# Side-chain preferences of a minibinder against a bacterial S4 domain protein

The target is an RNA-binding S4 domain-containing protein from a Bacillota bacterium, and the sequence used may represent a single domain of it. The binding site spans strands, helices and loops, and is rich in lysine and arginine.

Target sequence: MIGEDASGHGAGGRDDPRALRRGKAVKGTVASLRLDAVASLGFGTSRTAMAEEIRRGRVKVNGVQRLDPSFAVRPSDVMSLEGRGSVRLVEVGGETRKGRTVVSLEREVRDDL

Starting minibinder, 66 residues: MMTDKEVVYEILETLGDFRDAVDEGIPASAFPGVEPYLLSLLKQLPPEDAREMRRQIEYQGYRFAQ

The two are predicted to dock like this:
């Protein structure tokens, strides 16, 4: 069973919704795929500050509150920070020469706000 | 000679190492070579790519003195 449909979208072929939803790309490196490391990169804060936000219950992953800064994030995870919006881990790329993991994130820009 | 991709990866690695060190409590003043190095790497990219990479660096919280 190879159920993946390359079109994954609704069959309607709607207009060009993606033209209005081009999120801001963020590319960087992390030493590990910890929530505090990846979210801090996506929101542009220090990892220590992000760990504190996580412990205070202000961060959700895929809509579920996570209180552990070391929570392991995976590709496609959406991390939201109360009052600051969300970022998605779009891709986990290769490693740098010193073994850091390259990650690509998309900061969501919503026009319905 | 580094390709553009290798230059980008080196920028991202340098910035990541710096951010981790500062987060661990090492003062930024202990790394006086980081900014000159980042600028030298940016110069190796086409100007349009260098501008984009600088925006990425600043988004991550690094403030160039220059």

The binder meets this site with helices 1 and 3. Helix 1 reaches target segments K27–T29, T45–T48 and T96–V102, while helix 3 lies against the target's A25–K27 strand and its L41 and G42. All structures and effects on binding described here are computed, not measured. Each mutant is built from, and compared with, the working design, meaning the best sequence up to that point.

## 1. L12→Y and D17→Y

Both substitutions fall in binder helix 1. L12 rests against target K27 and G28 and hydrogen-bonds through its backbone to T29, while D17 forms salt bridges with target K98 and R100. The pair is predicted to destabilize the complex severely and is dropped. No reliable bound arrangement emerges. Crowding at position 12 or lost charge at 17 could be responsible, but the two cannot be separated.

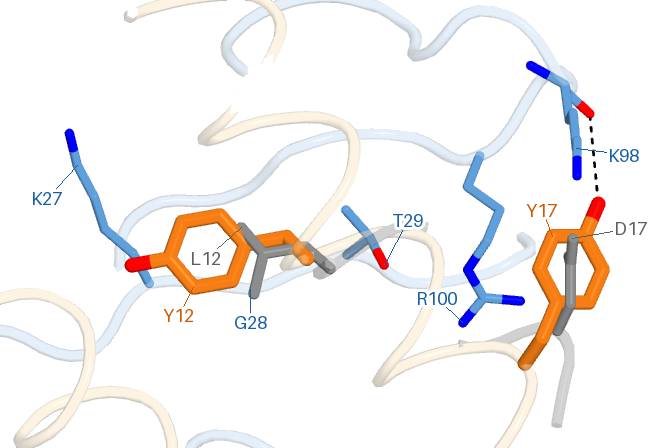
L12→Y and D17→Y, with old side chains in gray, new ones in orange, and target K27, G28, T29, K98 and R100 in blue. Here and below, any dashes link polar atoms that lie close in one sampled model; the text follows the consensus of the predictions, so the two can differ.

## 2. F64→L

F64 sits in a loop near the binder's C-terminus and makes no lasting contact with the target. With leucine there, predicted binding is essentially unchanged, and phenylalanine stays. Leucine also remains clear of the target, which probably explains the indifference.

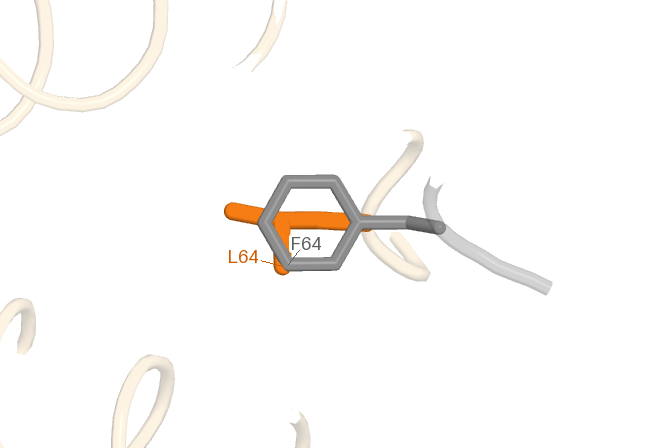
F64→L, with no target residue near enough to be shown.

## 3. E13→R

In helix 1, E13 lies against target T96 and K98, hydrogen-bonding to the threonine and to the lysine's backbone. Arginine makes the modelled interaction far weaker and is rejected. The mutant cannot be placed on the target with confidence. A carboxylate accepts hydrogen bonds whereas arginine donates them, so the original bonds are probably lost, and a positive charge enters an already basic region.

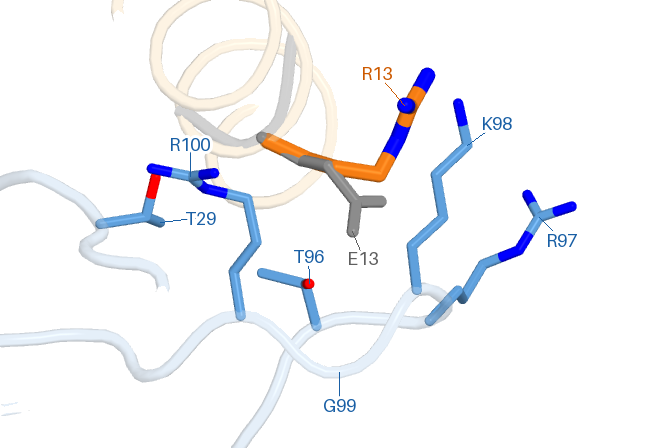
E13→R superimposed on the working design's pose, with target T29 and T96–R100.

## 4. Y59→I

Y59, in helix 3, touches target V26 and G42 and hydrogen-bonds to R107 and the G42 backbone. Isoleucine leaves predicted binding about where it was, so the working design keeps tyrosine. I59 retains only the contact with V26, suggesting that tyrosine's polar bonds add little net benefit.

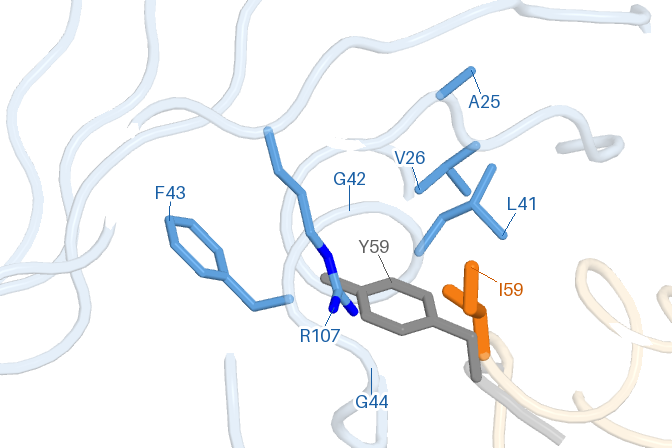
Y59→I beside target A25, V26, L41–G44 and R107.

## 5. E13→K

Lysine replaces the helix 1 glutamate that bonds to target T96 and the K98 backbone. Predicted binding is sharply reduced, and the mutant is set aside. Its position on the target is uncertain. Like arginine, charged lysine cannot accept glutamate's hydrogen bonds, and it may be repelled by target R97, K98 and R100.

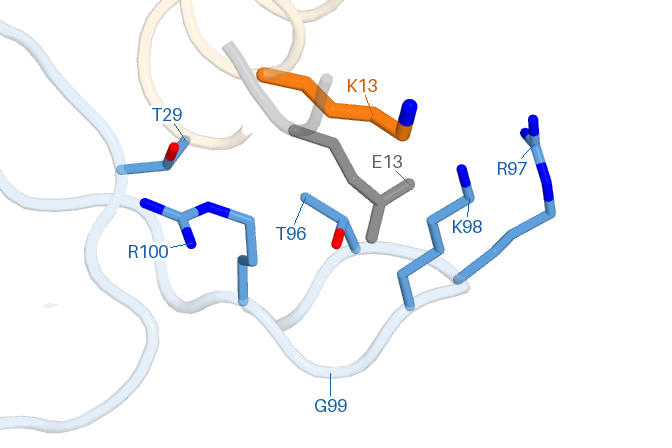
E13→K with target T29 and T96–R100.

## 6. Q56→E

From helix 3, Q56 contacts target V26 and hydrogen-bonds to the backbone on either side, at A25 and K27. Glutamate is predicted to diminish binding and is not kept. The model gives no dependable contacts for it. Glutamate has nearly the shape of glutamine but lacks the amide NH₂, so a plausible cause is the loss of a donor for the strand's backbone carbonyls.

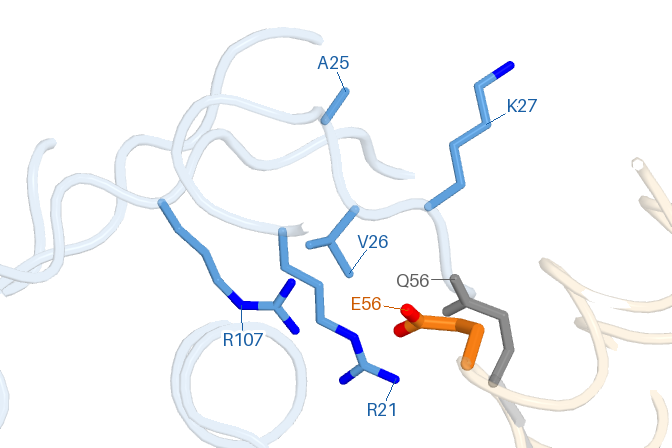
Q56→E near target R21, A25–K27 and R107.

## 7. L12→N

Asparagine takes the place of the helix 1 leucine that covers target K27 and G28. The modelled interaction gets much weaker, and leucine stays. No well-defined complex is obtained. Since glycine leaves the strand surface open, this spot probably favors a nonpolar cover over a polar amide that must shed water to fit.

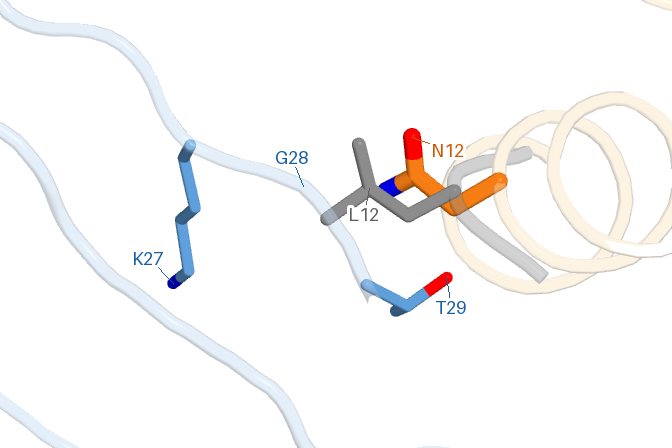
L12→N against target K27, G28 and T29.

## 8. L12→K and E13→A

This mutant alters neighbors in helix 1: L12, which faces target K27 and G28, and E13, which engages target T96 and K98. Together the substitutions are predicted to destabilize the complex greatly, and neither is retained. The binding geometry is unresolved. Lysine would bring positive charge near target K27, and alanine cannot make glutamate's hydrogen bonds, so either could account for the loss.

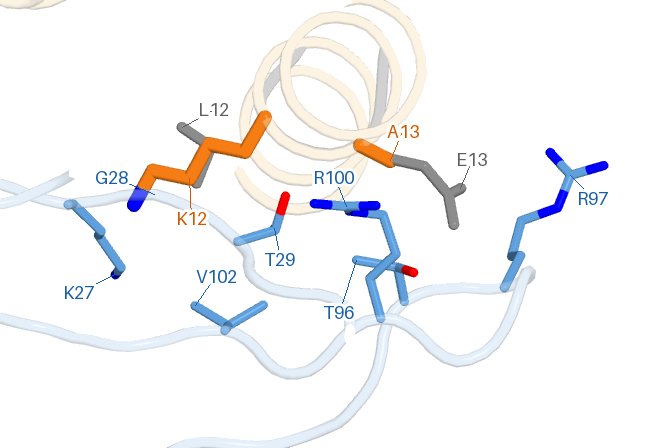
L12→K and E13→A overlaid on the working design's pose, with target K27–T29, T96, R97, R100 and V102.

## 9. D17→E and R55→E

D17 in helix 1 pairs with target K98 and R100, whereas R55 in helix 3 has no persistent partner on the target. The combination is predicted to boost binding, and both substitutions enter the working design.

E17 keeps a salt bridge only with K98, E55 makes no regular contact, and binder Y59 now touches target K24. These contacts do not clearly explain the gain. Exchanging arginine for glutamate makes the binder more negative, which may suit the basic site, but neither substitution can be credited alone.

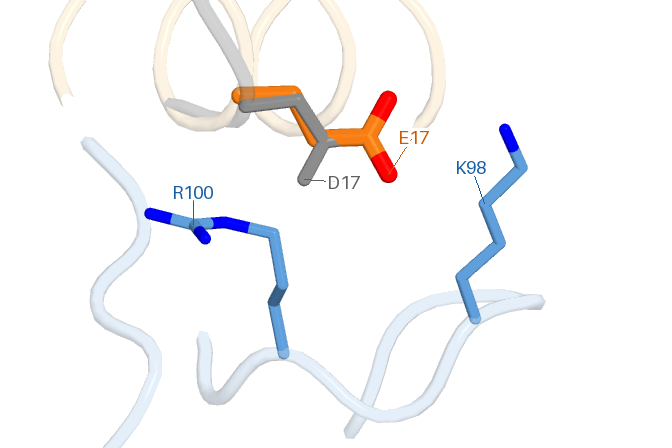
D17→E with target K98 and R100.

## 10. E13→R and Q60→I

Here the charge reversal at E13, the partner of target T96 and K98, accompanies a change in helix 3, where Q60 bonds to the target's K27 backbone and touches L41. Predicted binding falls steeply, leaving the working design as it was. No trustworthy pose results. Arginine at 13 was very damaging by itself in mutant 3, so little can be learned about isoleucine at 60.

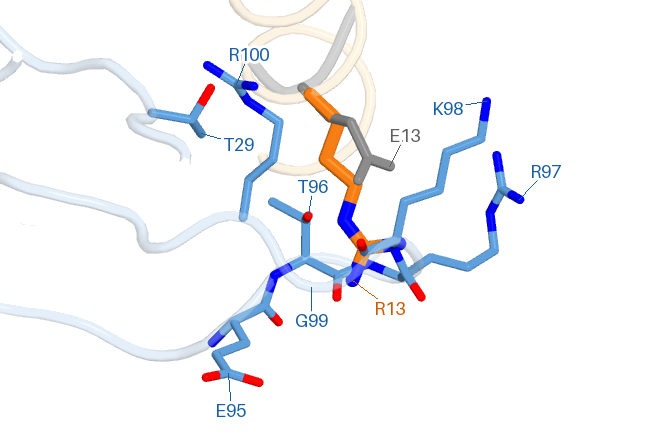
E13→R placed on the working design's pose, with target T29 and E95–R100.

## 11. E13→A

Alanine trims E13 to a methyl group, removing the carboxylate that bonds to target T96 and the K98 backbone. This is predicted to diminish binding greatly, and glutamate is retained.

A13 still touches T96 but loses the hydrogen bonds and the contact with K98. Elsewhere, binder E17 settles against target R100, and binder Y59 gains contact with target L20 while losing its bond to R107. Because alanine adds no positive charge, repulsion alone seems insufficient to explain this position's sensitivity: glutamate's own interactions appear to matter.

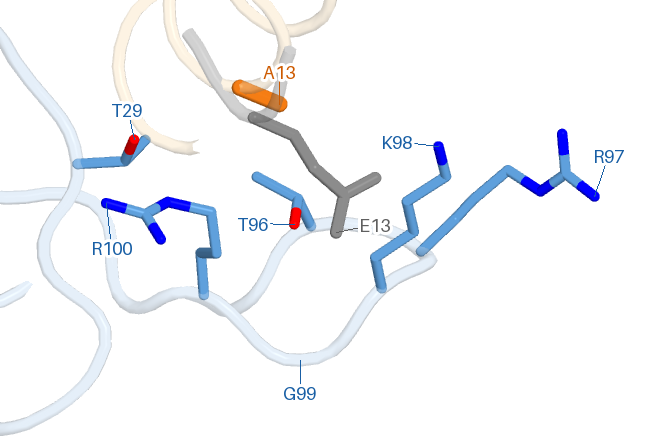
E13→A facing target T29 and T96–R100.

## 12. D23→N and Q56→N

In the working design, D23 of helix 1 hydrogen-bonds to target S46 and T48 and lies against R47 and T48. Q56 of helix 3 bonds to the target backbone at A25 and K27 and touches V26. With asparagine at both positions, the modelled interaction is about as strong as before, and the pair is not adopted.

N23 keeps only its contact with R47, while N56 touches K27 and still bonds to its backbone. Unless the effects offset each other, the hydrogen bonds of D23 look dispensable, and a shorter amide can serve at 56.

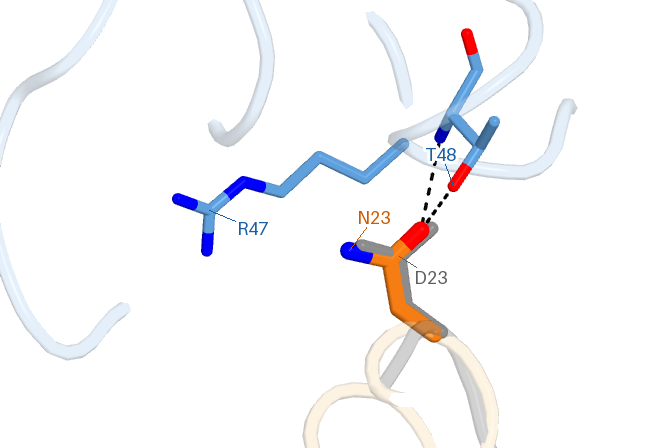
D23→N with target R47 and T48, the earlier binder superimposed on the mutant's pose.

## 13. E17→D and D23→V

Within helix 1, E17, the salt-bridge partner of target K98, reverts to aspartate, and valine replaces D23 beside target S46–T48. The result is a large predicted destabilization, and the mutant is discarded.

D17 again pairs with K98 and R100, while V23 touches only S46. Other contacts shift along the helix: binder Y9 gains target G94 and binder E13 gains bonds to R97 and R100, but binder L12 loses G28 and T29. Binder Y59 also leaves target K24. Valine, nonpolar and a poor helix former, may unsettle helix 1, although the reversion could contribute too.

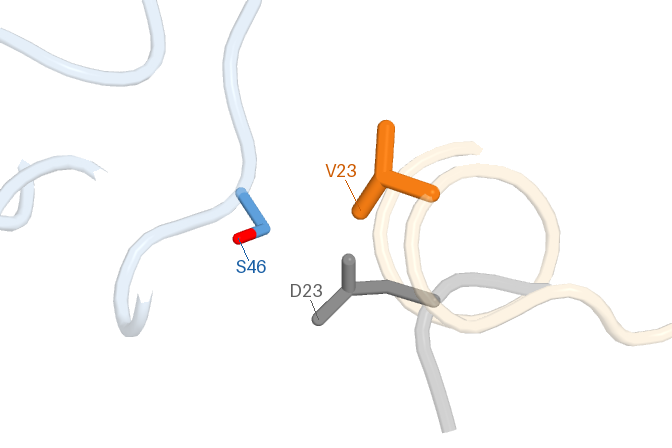
D23→V with target S46, the earlier binder overlaid on the mutant's pose.

## 14. E13→D

Aspartate preserves the charge that E13 presents to target T96 and K98 but is one methylene shorter. Predicted binding is drastically reduced, so E13 remains.

D13 still touches both residues and bonds to T96, and it gains a salt bridge with R100, but the bond to the K98 backbone disappears. Binder E17 adds packing with target K98 and binder D23 pairs with R47, while binder Y9 loses E95. The new contacts evidently do not compensate. Reaching the K98 backbone with an acceptor may be the essential feature, which would also fit the alanine, lysine and arginine results.

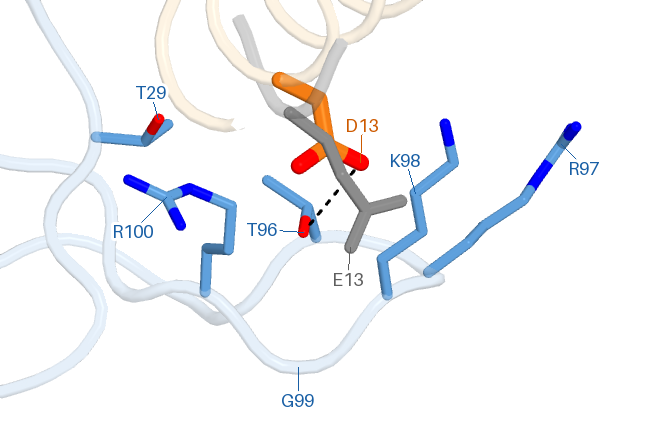
E13→D alongside target T29 and T96–R100.

## 15. E17→F

An aromatic ring replaces the helix 1 carboxylate that pairs with target K98. The modelled interaction gets weaker, and the substitution is not carried forward. F17 lies against K98 and R100, but packing on these basic side chains apparently does not repay the lost charge attraction.

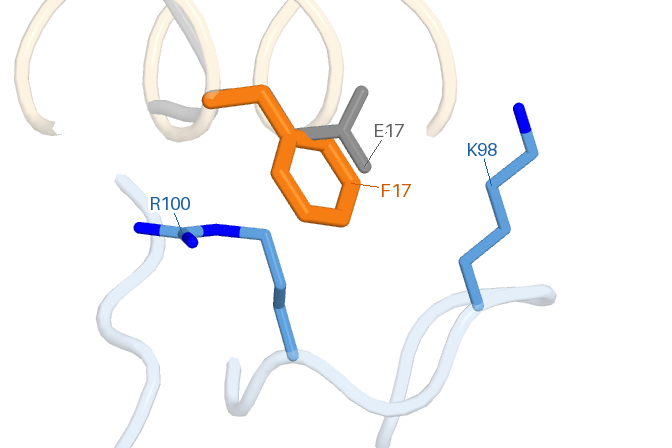
E17→F next to target K98 and R100.

## 16. Q60→N

This substitution shortens the helix 3 amide that bonds to the target's K27 backbone and contacts L41. It is predicted to stabilize the complex and joins the working design.

N60 keeps the backbone bond and gives up L41. Binder E55 now forms a salt bridge with target K24, binder Y9 reaches G94, and binder Y59 loses its contacts with K24 and R107. Making the same bond with a shorter side chain may seat helix 3 more favorably against the strand.

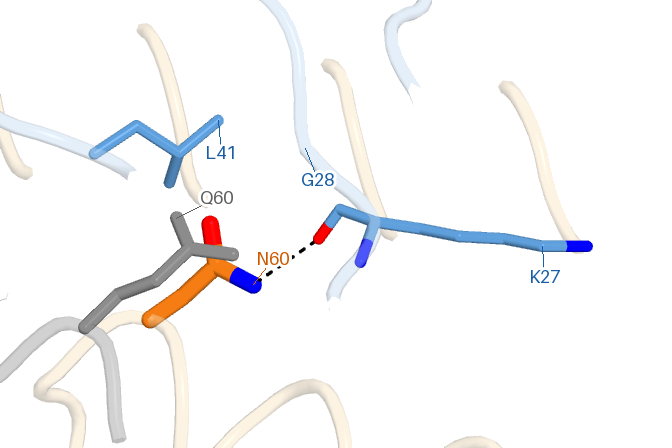
Q60→N with target K27, G28 and L41.

## 17. Y59→I

Isoleucine is introduced again at position 59 of helix 3, where tyrosine now touches only target V26. Predicted binding is improved, and the working design takes up the change.

I59 fits against both K24 and V26. The same substitution was neutral in mutant 4, when tyrosine had hydrogen bonds to lose. With those already absent, a compact aliphatic group may simply match the surface better. The value of a substitution can thus depend on the sequence around it.

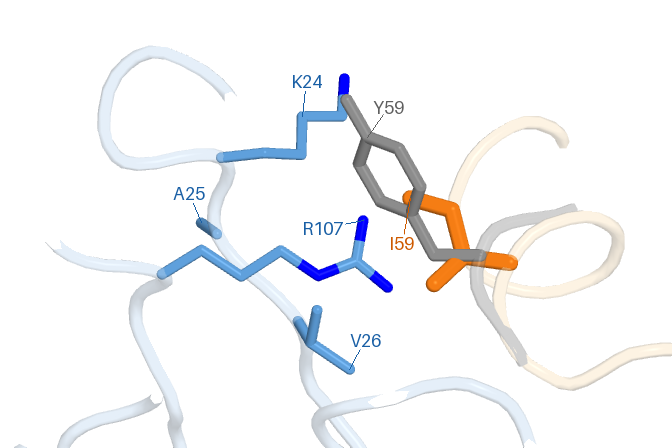
Y59→I beside target K24–V26 and R107.

## 18. V34→I

V34 belongs to binder helix 2 and has no sustained contact with the target. Isoleucine makes no appreciable difference to predicted binding, and valine is kept. I34 likewise stays out of the interface, so its extra carbon presumably has nothing to engage there.

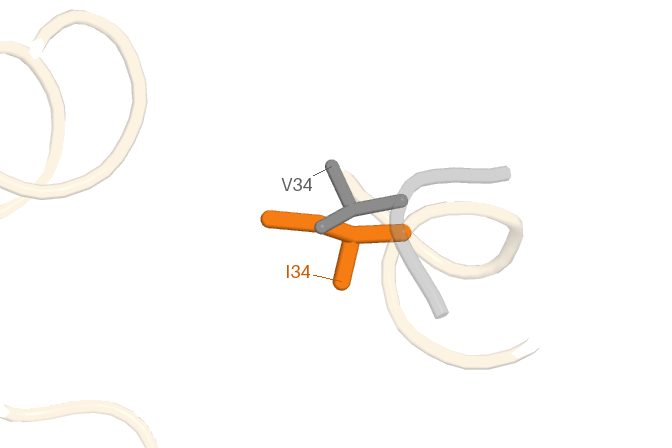
V34→I, with no target residue close enough to appear.

## The resulting design

The best design overall is mutant 17, which carries D17→E, R55→E, Y59→I and Q60→N. Its modelled interaction is far stronger than that of the starting binder, and its interface is predicted with confidence.

Final sequence: MMTDKEVVYEILETLGEFRDAVDEGIPASAFPGVEPYLLSLLKQLPPEDAREMREQIEINGYRFAQ

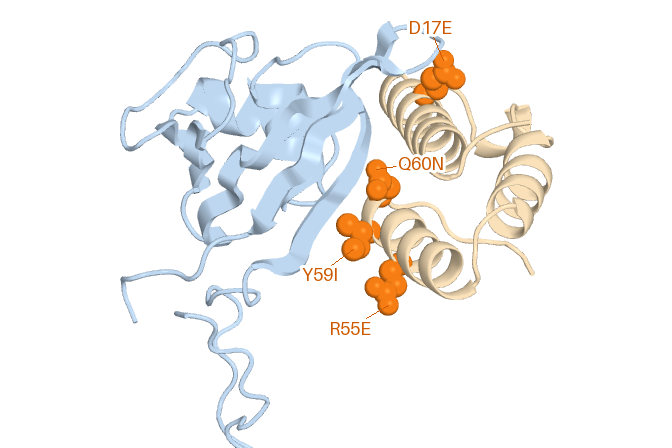
The final complex, with the target in pale blue, the binder in pale orange and the side chains that differ from the start as orange spheres.

## What the target asks of a binder

In helix 1, the predictions favor leucine at position 12, over target K27 and G28, and above all glutamate at 13, long enough to bond to both target T96 and the K98 backbone. Acidic residues around this pair complement the basic site: binder E17 pairs with target K98, while E10 and D20, neither of them varied, pair with target R97 and R100 respectively. Binder Y9, also unvaried, covers target G94–T96 and V102. Position 23 appears to accept either aspartate or asparagine.

In helix 3, the predictions favor amides at 56 and 60 that bond to the backbone of the target's A25–K27 strand, with asparagine preferred at 60. In that setting, isoleucine at 59 suits target K24 and V26, and glutamate at 55 may help through its charge. Conservative changes away from the interface, at 34 and 64, offer no predicted gain.

The predictions disfavor shortening, neutralizing or reversing the charge of E13, as well as asparagine at 12, phenylalanine at 17 and glutamate at 56. Tyrosine or lysine at 12, tyrosine at 17 and valine at 23 are also suspect, though each was seen only alongside another substitution.